# Side-chain replacements in a nanobody against a DUF1858 domain-containing protein

The target is a DUF1858 domain-containing protein.

Target sequence: MKISKDMTIGEVVRNHPECVEVLFNFGLGCVGCPSAQAETIEEACSVHGMDVNELVEALNKEAK

Starting nanobody, numbered sequentially along the chain: QVQLQESGGGLVQPGGSLRLSCAASGDISEFLSDGWYRQSPGKQRELVATIYSVGVTEHVYSVKGRFTISRENAKNAWYLQMNSLKPEDTGVYYCHAMDFDFEDSWGQGTQVTVSS

This is the structural model for those sequences.
């Protein structure tokens, strides 16, 4: 597992730029803004009402 | 730092159109996002439109339906097509880029004046 729920959105973008589209597909909007960069995947899912397990699974399918 | 240069600004009547261009010195495939900001006299610089590397676009409400951001990777450039211009759109327009490390680059700005 290359991406875990404890990683921040900023870390995902830096380390796995190929995953940016997955973030948008799940409904994350302002991927480049400072507040988004600092949120963990788990926190972003809580704020936006998304299933953390589904997002982590989708991210890991795309991650290289 | 990547160098950005705007062009296409000018004086136009209300209801008119302008197309702004931003040329980048580097490969724009390295950007997370490209965008346009504007600064009206006496106001802070504000976001106008953003296009992400994945093709998702965002426009602020006041310009939605009138302005269109687009990107041409082969020319290392992105554009702002501005239609139905209003006096409120007057300002200095800046192109902006952000890379995947969240580092910003800015152009020098181009004046857009909408006046009869």
């Amino acid at each position: 597992m290359k991406i875990s729920k404890d990683m921040t959105i900023g870390e995902v973008v830096r380390n796995h730029p190929e995953c940016v589209e997955v973030l948008f597909n799940f409904g994350l909007g302002c991927v480049g803004c400072p507040s988004a960069q600092a949120e963990t995947i788990e926190e972003a899912c809580s704020v936006h009402g998304m299933d953390v397990n589904e997002l982590v699974e989708a991210l890991n399918k795309e991650a290289k | 730092q990547v160098q950005l240069q705007e062009s296409g600004g000018g004086l136009v009547q209300p209801g008119g159109s302008l197309r702004l261009s931003c040329a980048a010195s580097g490969d724009i495939s390295e950007f997370l996002s490209d965008g346009w900001y504007r600064q009206s006299p006496g106001k802070q610089r504000e976001l106008v439109a953003t296009i992400y590397s994945v093709g998702v676009t965002e426009h602020v409400y006041s310009v939605k339906g009138r302005f269109t951001i687009s990107r041409e990777n082969a020319k290392n450039a992105w554009y702002l097509q501005m239609n139905s211009l209003k006096p409120e759109d007057t300002g200095v327009y800046y192109c902006h880029a952000m890379d995947f490390d969240f580092e910003d680059s800015w152009g020098q700005g181009t004046q857009v004046t909408v006046s009869s």

All structures and effects of sequence changes described here come from computer prediction, not from measurement.

## Valine 54 to tryptophan, phenylalanines 100 and 102 to tyrosine

This mutant is predicted to bind better than the starting nanobody and becomes the best design so far. In the binder's CDR2 loop, Trp54 covers target Val20, Glu21 and Phe24, as valine did. In CDR3, Tyr100 keeps target Val13 and Pro17 and adds Val20.

Binder Tyr102 stays against target Val13 and Gln37, trades Gly10, Arg14 and Gly32 for Cys33 and Pro34, and hydrogen-bonds to the backbone of Val31. That bond may anchor the loop, although the three replacements cannot be credited separately.

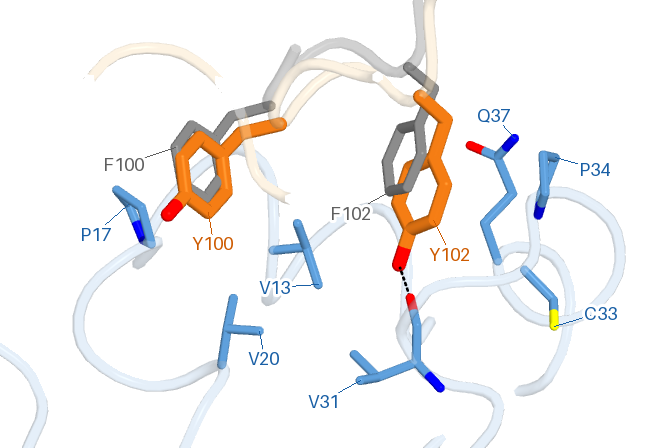
Phenylalanines 100 and 102 to tyrosine, with old side chains gray, new ones orange, and target residues, including Val13, Val20 and Val31, blue. Dashes in these pictures mark polar contacts in a single prediction; only those that persist from model to model count as bonds in the text.

## Tyrosine 102 to leucine

Computed binding goes down sharply, and the mutant cannot be placed reliably on the target. Leucine has neither the ring that lay against target Val13 and Gln37 nor a hydroxyl for the Val31 backbone, so hydrophobicity alone seems insufficient here.

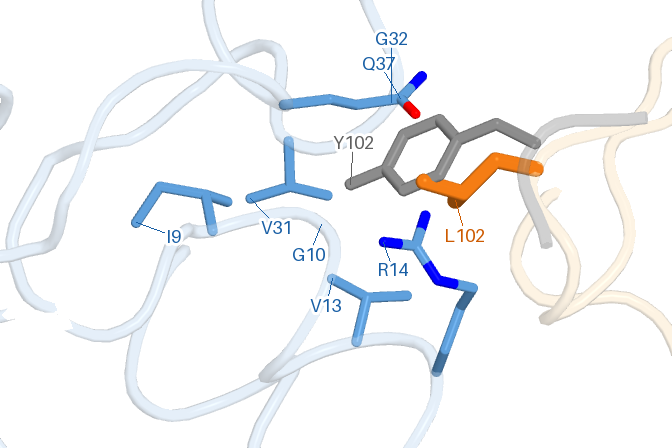
Tyrosine 102 to leucine, near target Val13, Val31 and Gln37.

## Valine 56 to phenylalanine, tyrosine 100 to glycine, tyrosine 102 to phenylalanine

Together these replacements are predicted to weaken binding greatly, leaving the binding geometry uncertain. Glycine removes the ring covering target Val13, Pro17 and Val20, binder position 102 loses its hydroxyl, and position 56 grows beside target Phe24. Any of these could contribute.

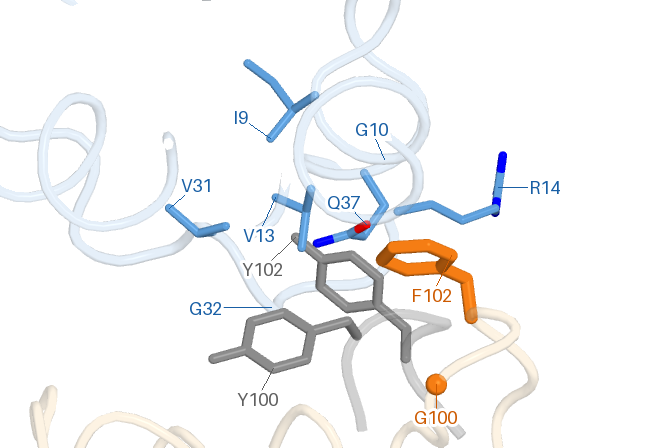
Tyrosine 102 to phenylalanine and tyrosine 100 to glycine, with target Val13 and Val31.

## Tyrosine 100 to tryptophan, aspartate 101 to asparagine, tyrosine 102 to isoleucine

The mutant is predicted to bind far worse. Its contacts are unresolved, but it gives up both CDR3 tyrosines that rested on target Val13, along with the negative charge beside target Arg14.

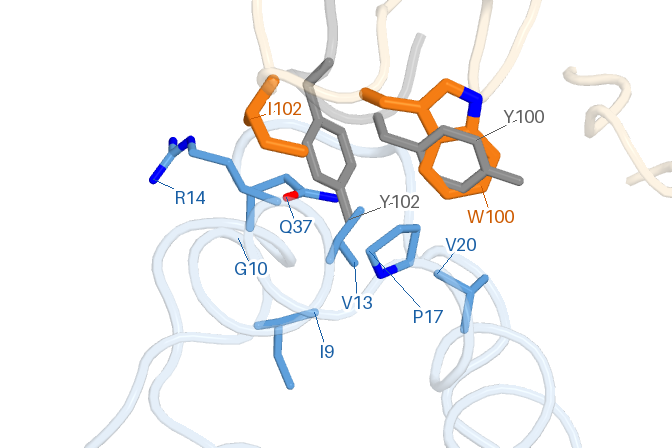
Tyrosine 102 to isoleucine and tyrosine 100 to tryptophan, with target Val13 and Pro17.

## Leucine 32 to tryptophan, tryptophan 54 to leucine, methionine 98 to valine

This combination is predicted to destabilize the complex severely, and no dependable arrangement emerges. Tryptophan may crowd target Val20, while the smaller side chains at binder positions 54 and 98 may cover target Phe24 and Gly32 less well.

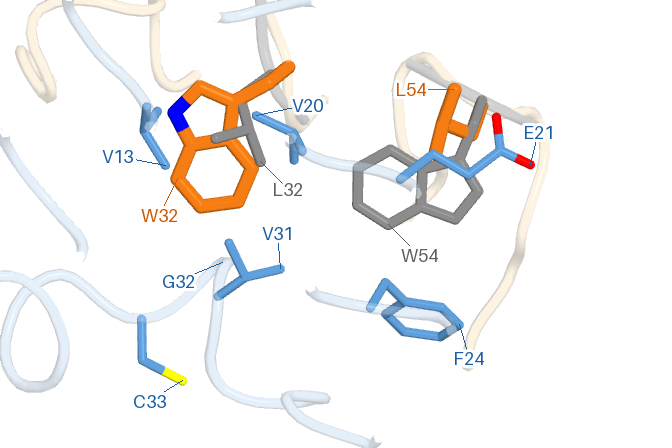
Leucine 32 to tryptophan and tryptophan 54 to leucine, overlaid on the earlier pose near target Val20 and Phe24.

## Aspartate 101 to tryptophan

Computed binding is essentially unchanged, so the replacement is not kept. Tryptophan lies against target Arg14, as aspartate did, while binder Leu32 loses touch with target Val20. A negative charge appears unnecessary beside this arginine.

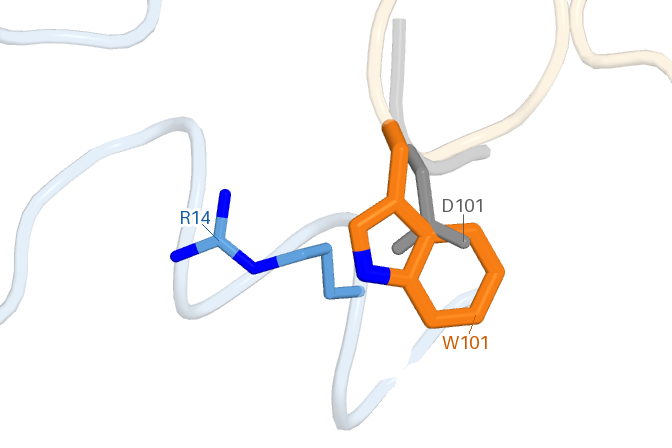
Aspartate 101 to tryptophan, beside target Arg14.

## Methionine 98 to leucine, tyrosine 100 to leucine, tyrosine 102 to arginine

Here computed binding drops steeply, with no trustworthy structure to show why. Two rings leave the hydrophobic surface around target Val13, and arginine may bring an unfavorable positive charge near target Arg14.

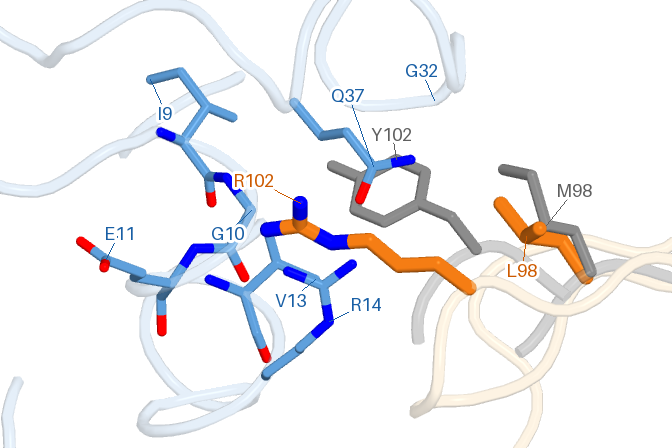
Tyrosine 102 to arginine and methionine 98 to leucine, overlaid on the earlier pose near target Arg14 and Gly32.

## Leucine 32 to phenylalanine, aspartate 34 to histidine, aspartate 101 to tryptophan

These replacements are predicted to strengthen binding, and all three enter the best design so far. In CDR1, Leu32 touched only target Val20, whereas Phe32 also reaches Val13, Val31 and Gly32. Binder Tyr52 regains a contact with target Phe24 that the first mutant had lost.

The broader hydrophobic packing is a plausible cause, since binder His34 makes no lasting target contact and Trp101, still on target Arg14, was neutral alone. This mutant does not isolate Phe32, however.

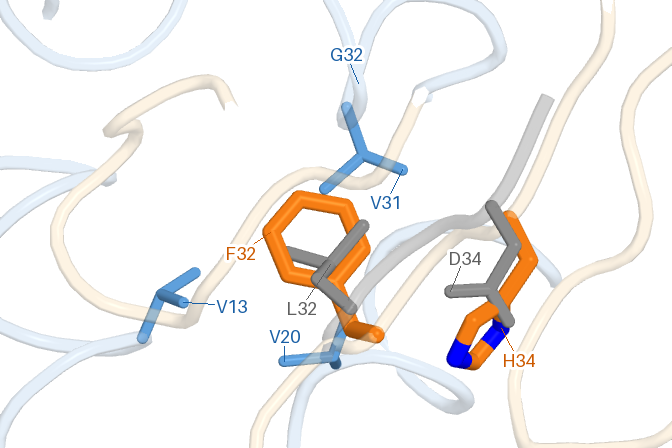
Leucine 32 to phenylalanine and aspartate 34 to histidine, with target Val13, Val20, Val31 and Gly32.

## Tyrosine 52 to histidine

This single CDR2 replacement is predicted to weaken binding greatly. Histidine still meets target Phe24, but binder Phe32 loses target Val31. The contacts hardly explain so large an effect; perhaps the smaller, more polar ring supports neighboring packing poorly.

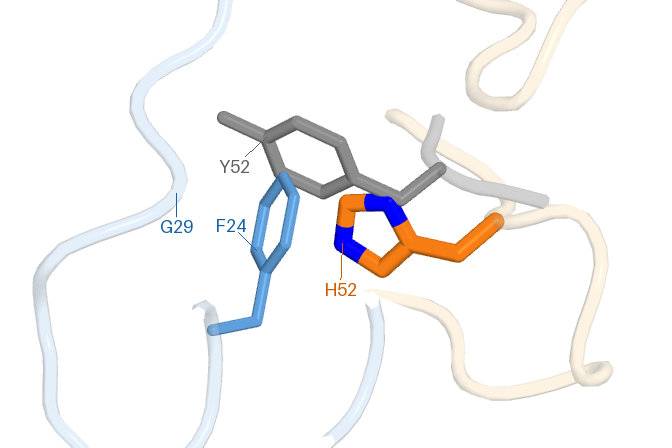
Tyrosine 52 to histidine, near target Phe24 and Gly29.

## Phenylalanine 32 to tyrosine, tyrosine 52 to serine, glutamate 58 to aspartate

Computed binding falls far below that of the best design so far, and the binder's placement is unclear. Possible causes include a new hydroxyl among target Val13, Val20 and Val31, and the loss of a ring against target Phe24.

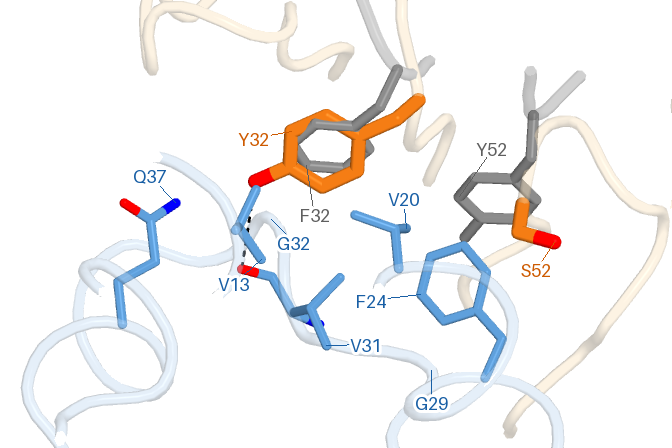
Phenylalanine 32 to tyrosine and tyrosine 52 to serine, with target Val20, Phe24 and Val31.

## Phenylalanine 32 to leucine, tryptophan 54 to isoleucine, tyrosine 102 to methionine

The mutant is predicted to bind much worse and has no well-defined orientation. Each binding loop loses an aromatic ring, which probably reduces coverage of target Val13, Val20 and Phe24.

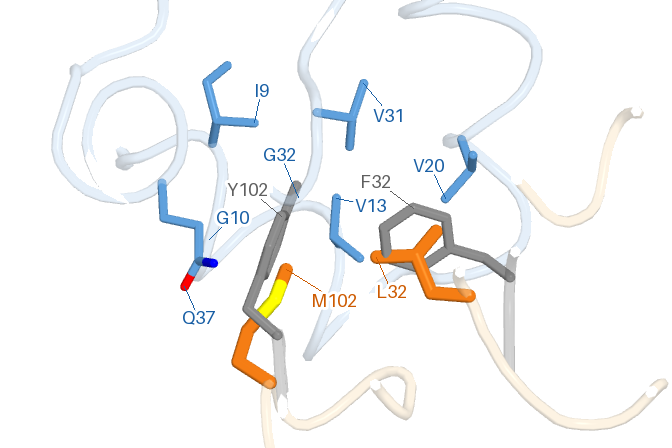
Tyrosine 102 to methionine and phenylalanine 32 to leucine, with target Val13, Val20 and Val31.

## Phenylalanine 32 to tyrosine, tyrosine 52 to asparagine, tyrosine 102 to phenylalanine

A large destabilization of the complex is predicted. The new contacts cannot be trusted, but the binder gains a hydroxyl where it faced target valines, loses one suited to the Val31 backbone, and withdraws a ring from Phe24.

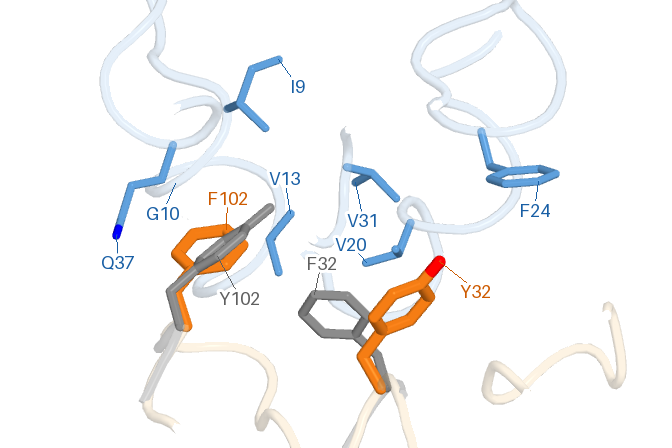
Tyrosine 102 to phenylalanine and phenylalanine 32 to tyrosine, overlaid on the earlier pose near target Val13 and Val31.

## Tyrosine 102 to glutamate

Computed binding goes down heavily, with no convincing fit to the target. Glutamate can neither supply a ring against target Val13 nor donate a side-chain hydrogen bond, and burying its charge would probably be costly.

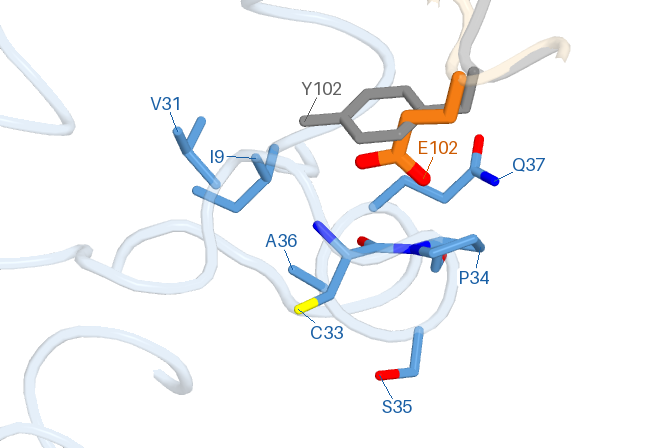
Tyrosine 102 to glutamate, overlaid on the earlier pose near target Val31, Cys33 and Gln37.

## Tyrosine 102 to leucine, with Phe32, His34 and Trp101 present

Leucine is again predicted to weaken binding severely, leaving the complex ill defined. The wider packing of binder Phe32 apparently cannot compensate for losing the tyrosine and its bond to target Val31.

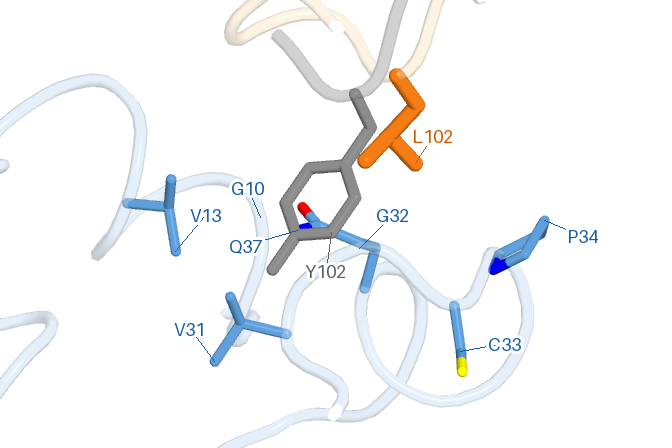
Tyrosine 102 to leucine, near target Val13, Val31 and Cys33.

## Serine 33 to leucine

This CDR1 replacement is predicted to stabilize the complex and is carried forward. Serine had no consistent target contact, and leucine only grazes target Gly32. Binder Tyr102 exchanges target Cys33 for Gly32, while binder Met98 loses target Pro34. These shifts do not clearly explain the gain; leucine may influence loop shape.

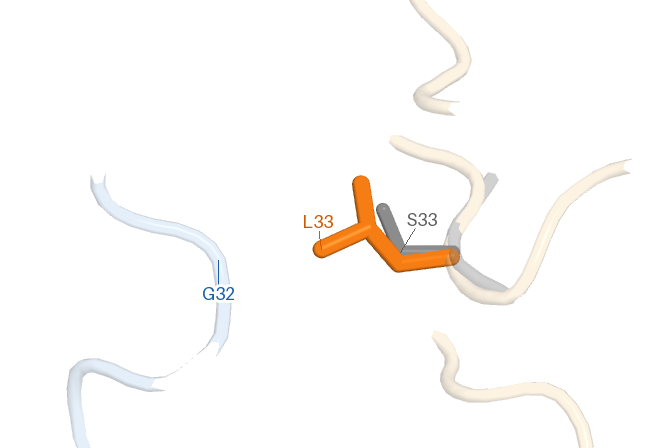
Serine 33 to leucine, beside target Gly32.

## Valine 56 to proline, glutamate 58 to leucine, tyrosine 102 to phenylalanine

Against the best design so far, this mutant is predicted to bind far worse. Binder Pro56 still touches target Phe24, but Leu58 loses glutamate's contact with it. Binder Phe102 keeps target Val13, Gly32 and Gln37 without the Val31 hydrogen bond, and Phe32 and Tyr100 also lose some packing.

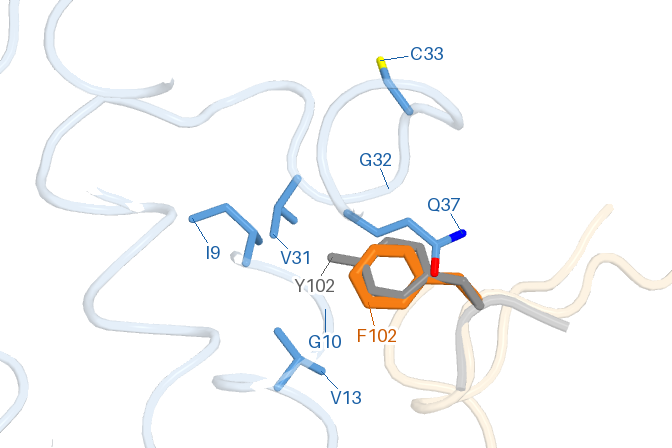
Tyrosine 102 to phenylalanine, near target Val13, Val31 and Gln37.

## Tryptophan 54 to valine, tyrosines 100 and 102 to phenylalanine

Restoring these starting residues sends computed binding down sharply. Binder Val54 keeps tryptophan's partners, but Phe100 retains only target Pro17, and Phe102 lacks the backbone bond. New hydrogen bonds from binder Tyr52 to the backbone of target Val31 and Gly32 apparently do not make up the difference.

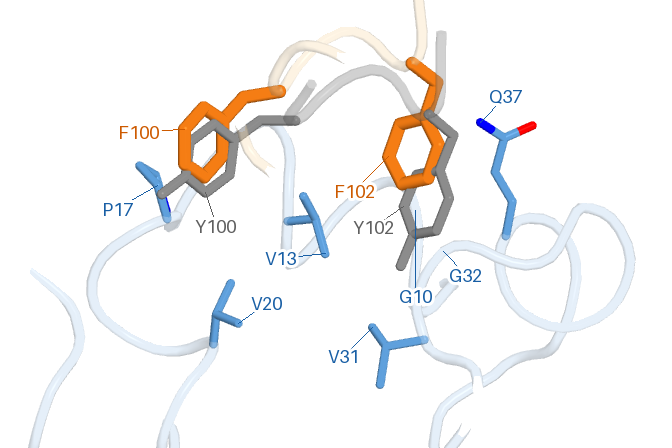
Tyrosines 100 and 102 to phenylalanine, with target Val13, Pro17 and Val31.

## Leucine 33 to glutamate, methionine 98 to threonine, tyrosine 102 to tryptophan

These replacements are predicted to destabilize the complex greatly, and the binder finds no reliable position. Two hydrophobic side chains near target Gly32 become polar, and tryptophan may be too bulky to reproduce tyrosine's bond to target Val31.

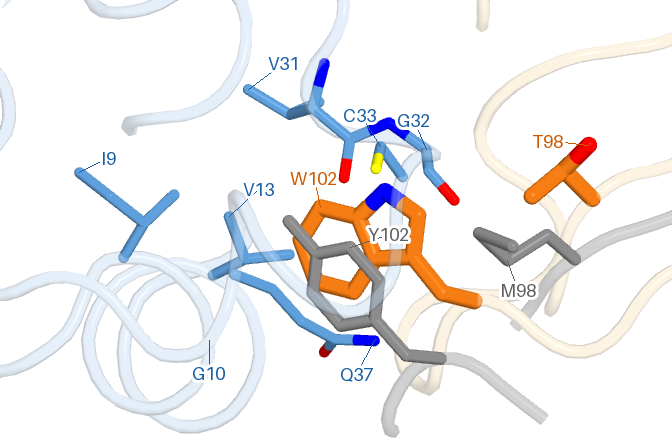
Tyrosine 102 to tryptophan and methionine 98 to threonine, with target Val31 and Gly32.

## What this target wants from a binder

The best design overall is the serine 33 to leucine mutant, which also carries Phe32, His34, Trp54, Tyr100, Trp101 and Tyr102. It is predicted to bind far better than the starting nanobody.

Final sequence: QVQLQESGGGLVQPGGSLRLSCAASGDISEFFLHGWYRQSPGKQRELVATIYSWGVTEHVYSVKGRFTISRENAKNAWYLQMNSLKPEDTGVYYCHAMDYWYEDSWGQGTQVTVSS

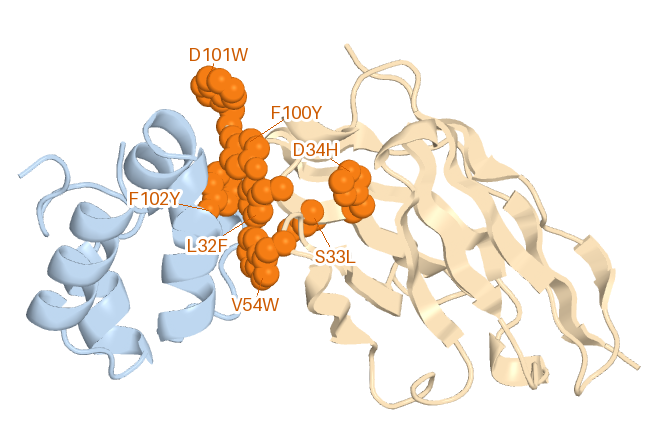
The final complex, with the target pale blue, the binder pale orange and side chains that differ from the start as orange spheres.

The predictions favor aromatic side chains over the target's hydrophobic surface, together with a hydrogen bond to its backbone. Binder Tyr102 supplies both, at target Val13 and Val31. Binder Phe32 and Tyr100 cover target Val13 and Val20, while binder Tyr52, Trp54, Val56 and Glu58 surround target Phe24. Binder Met98 meets target Gly32, with leucine preferred to serine nearby at binder position 33. Position 101 accepts aspartate or tryptophan against target Arg14.

The predictions argue most directly against leucine or glutamate at binder position 102 and histidine at 52. They also disfavor removing the Tyr102 hydroxyl or the rings at 32, 54 and 100, although that evidence comes only from combined replacements.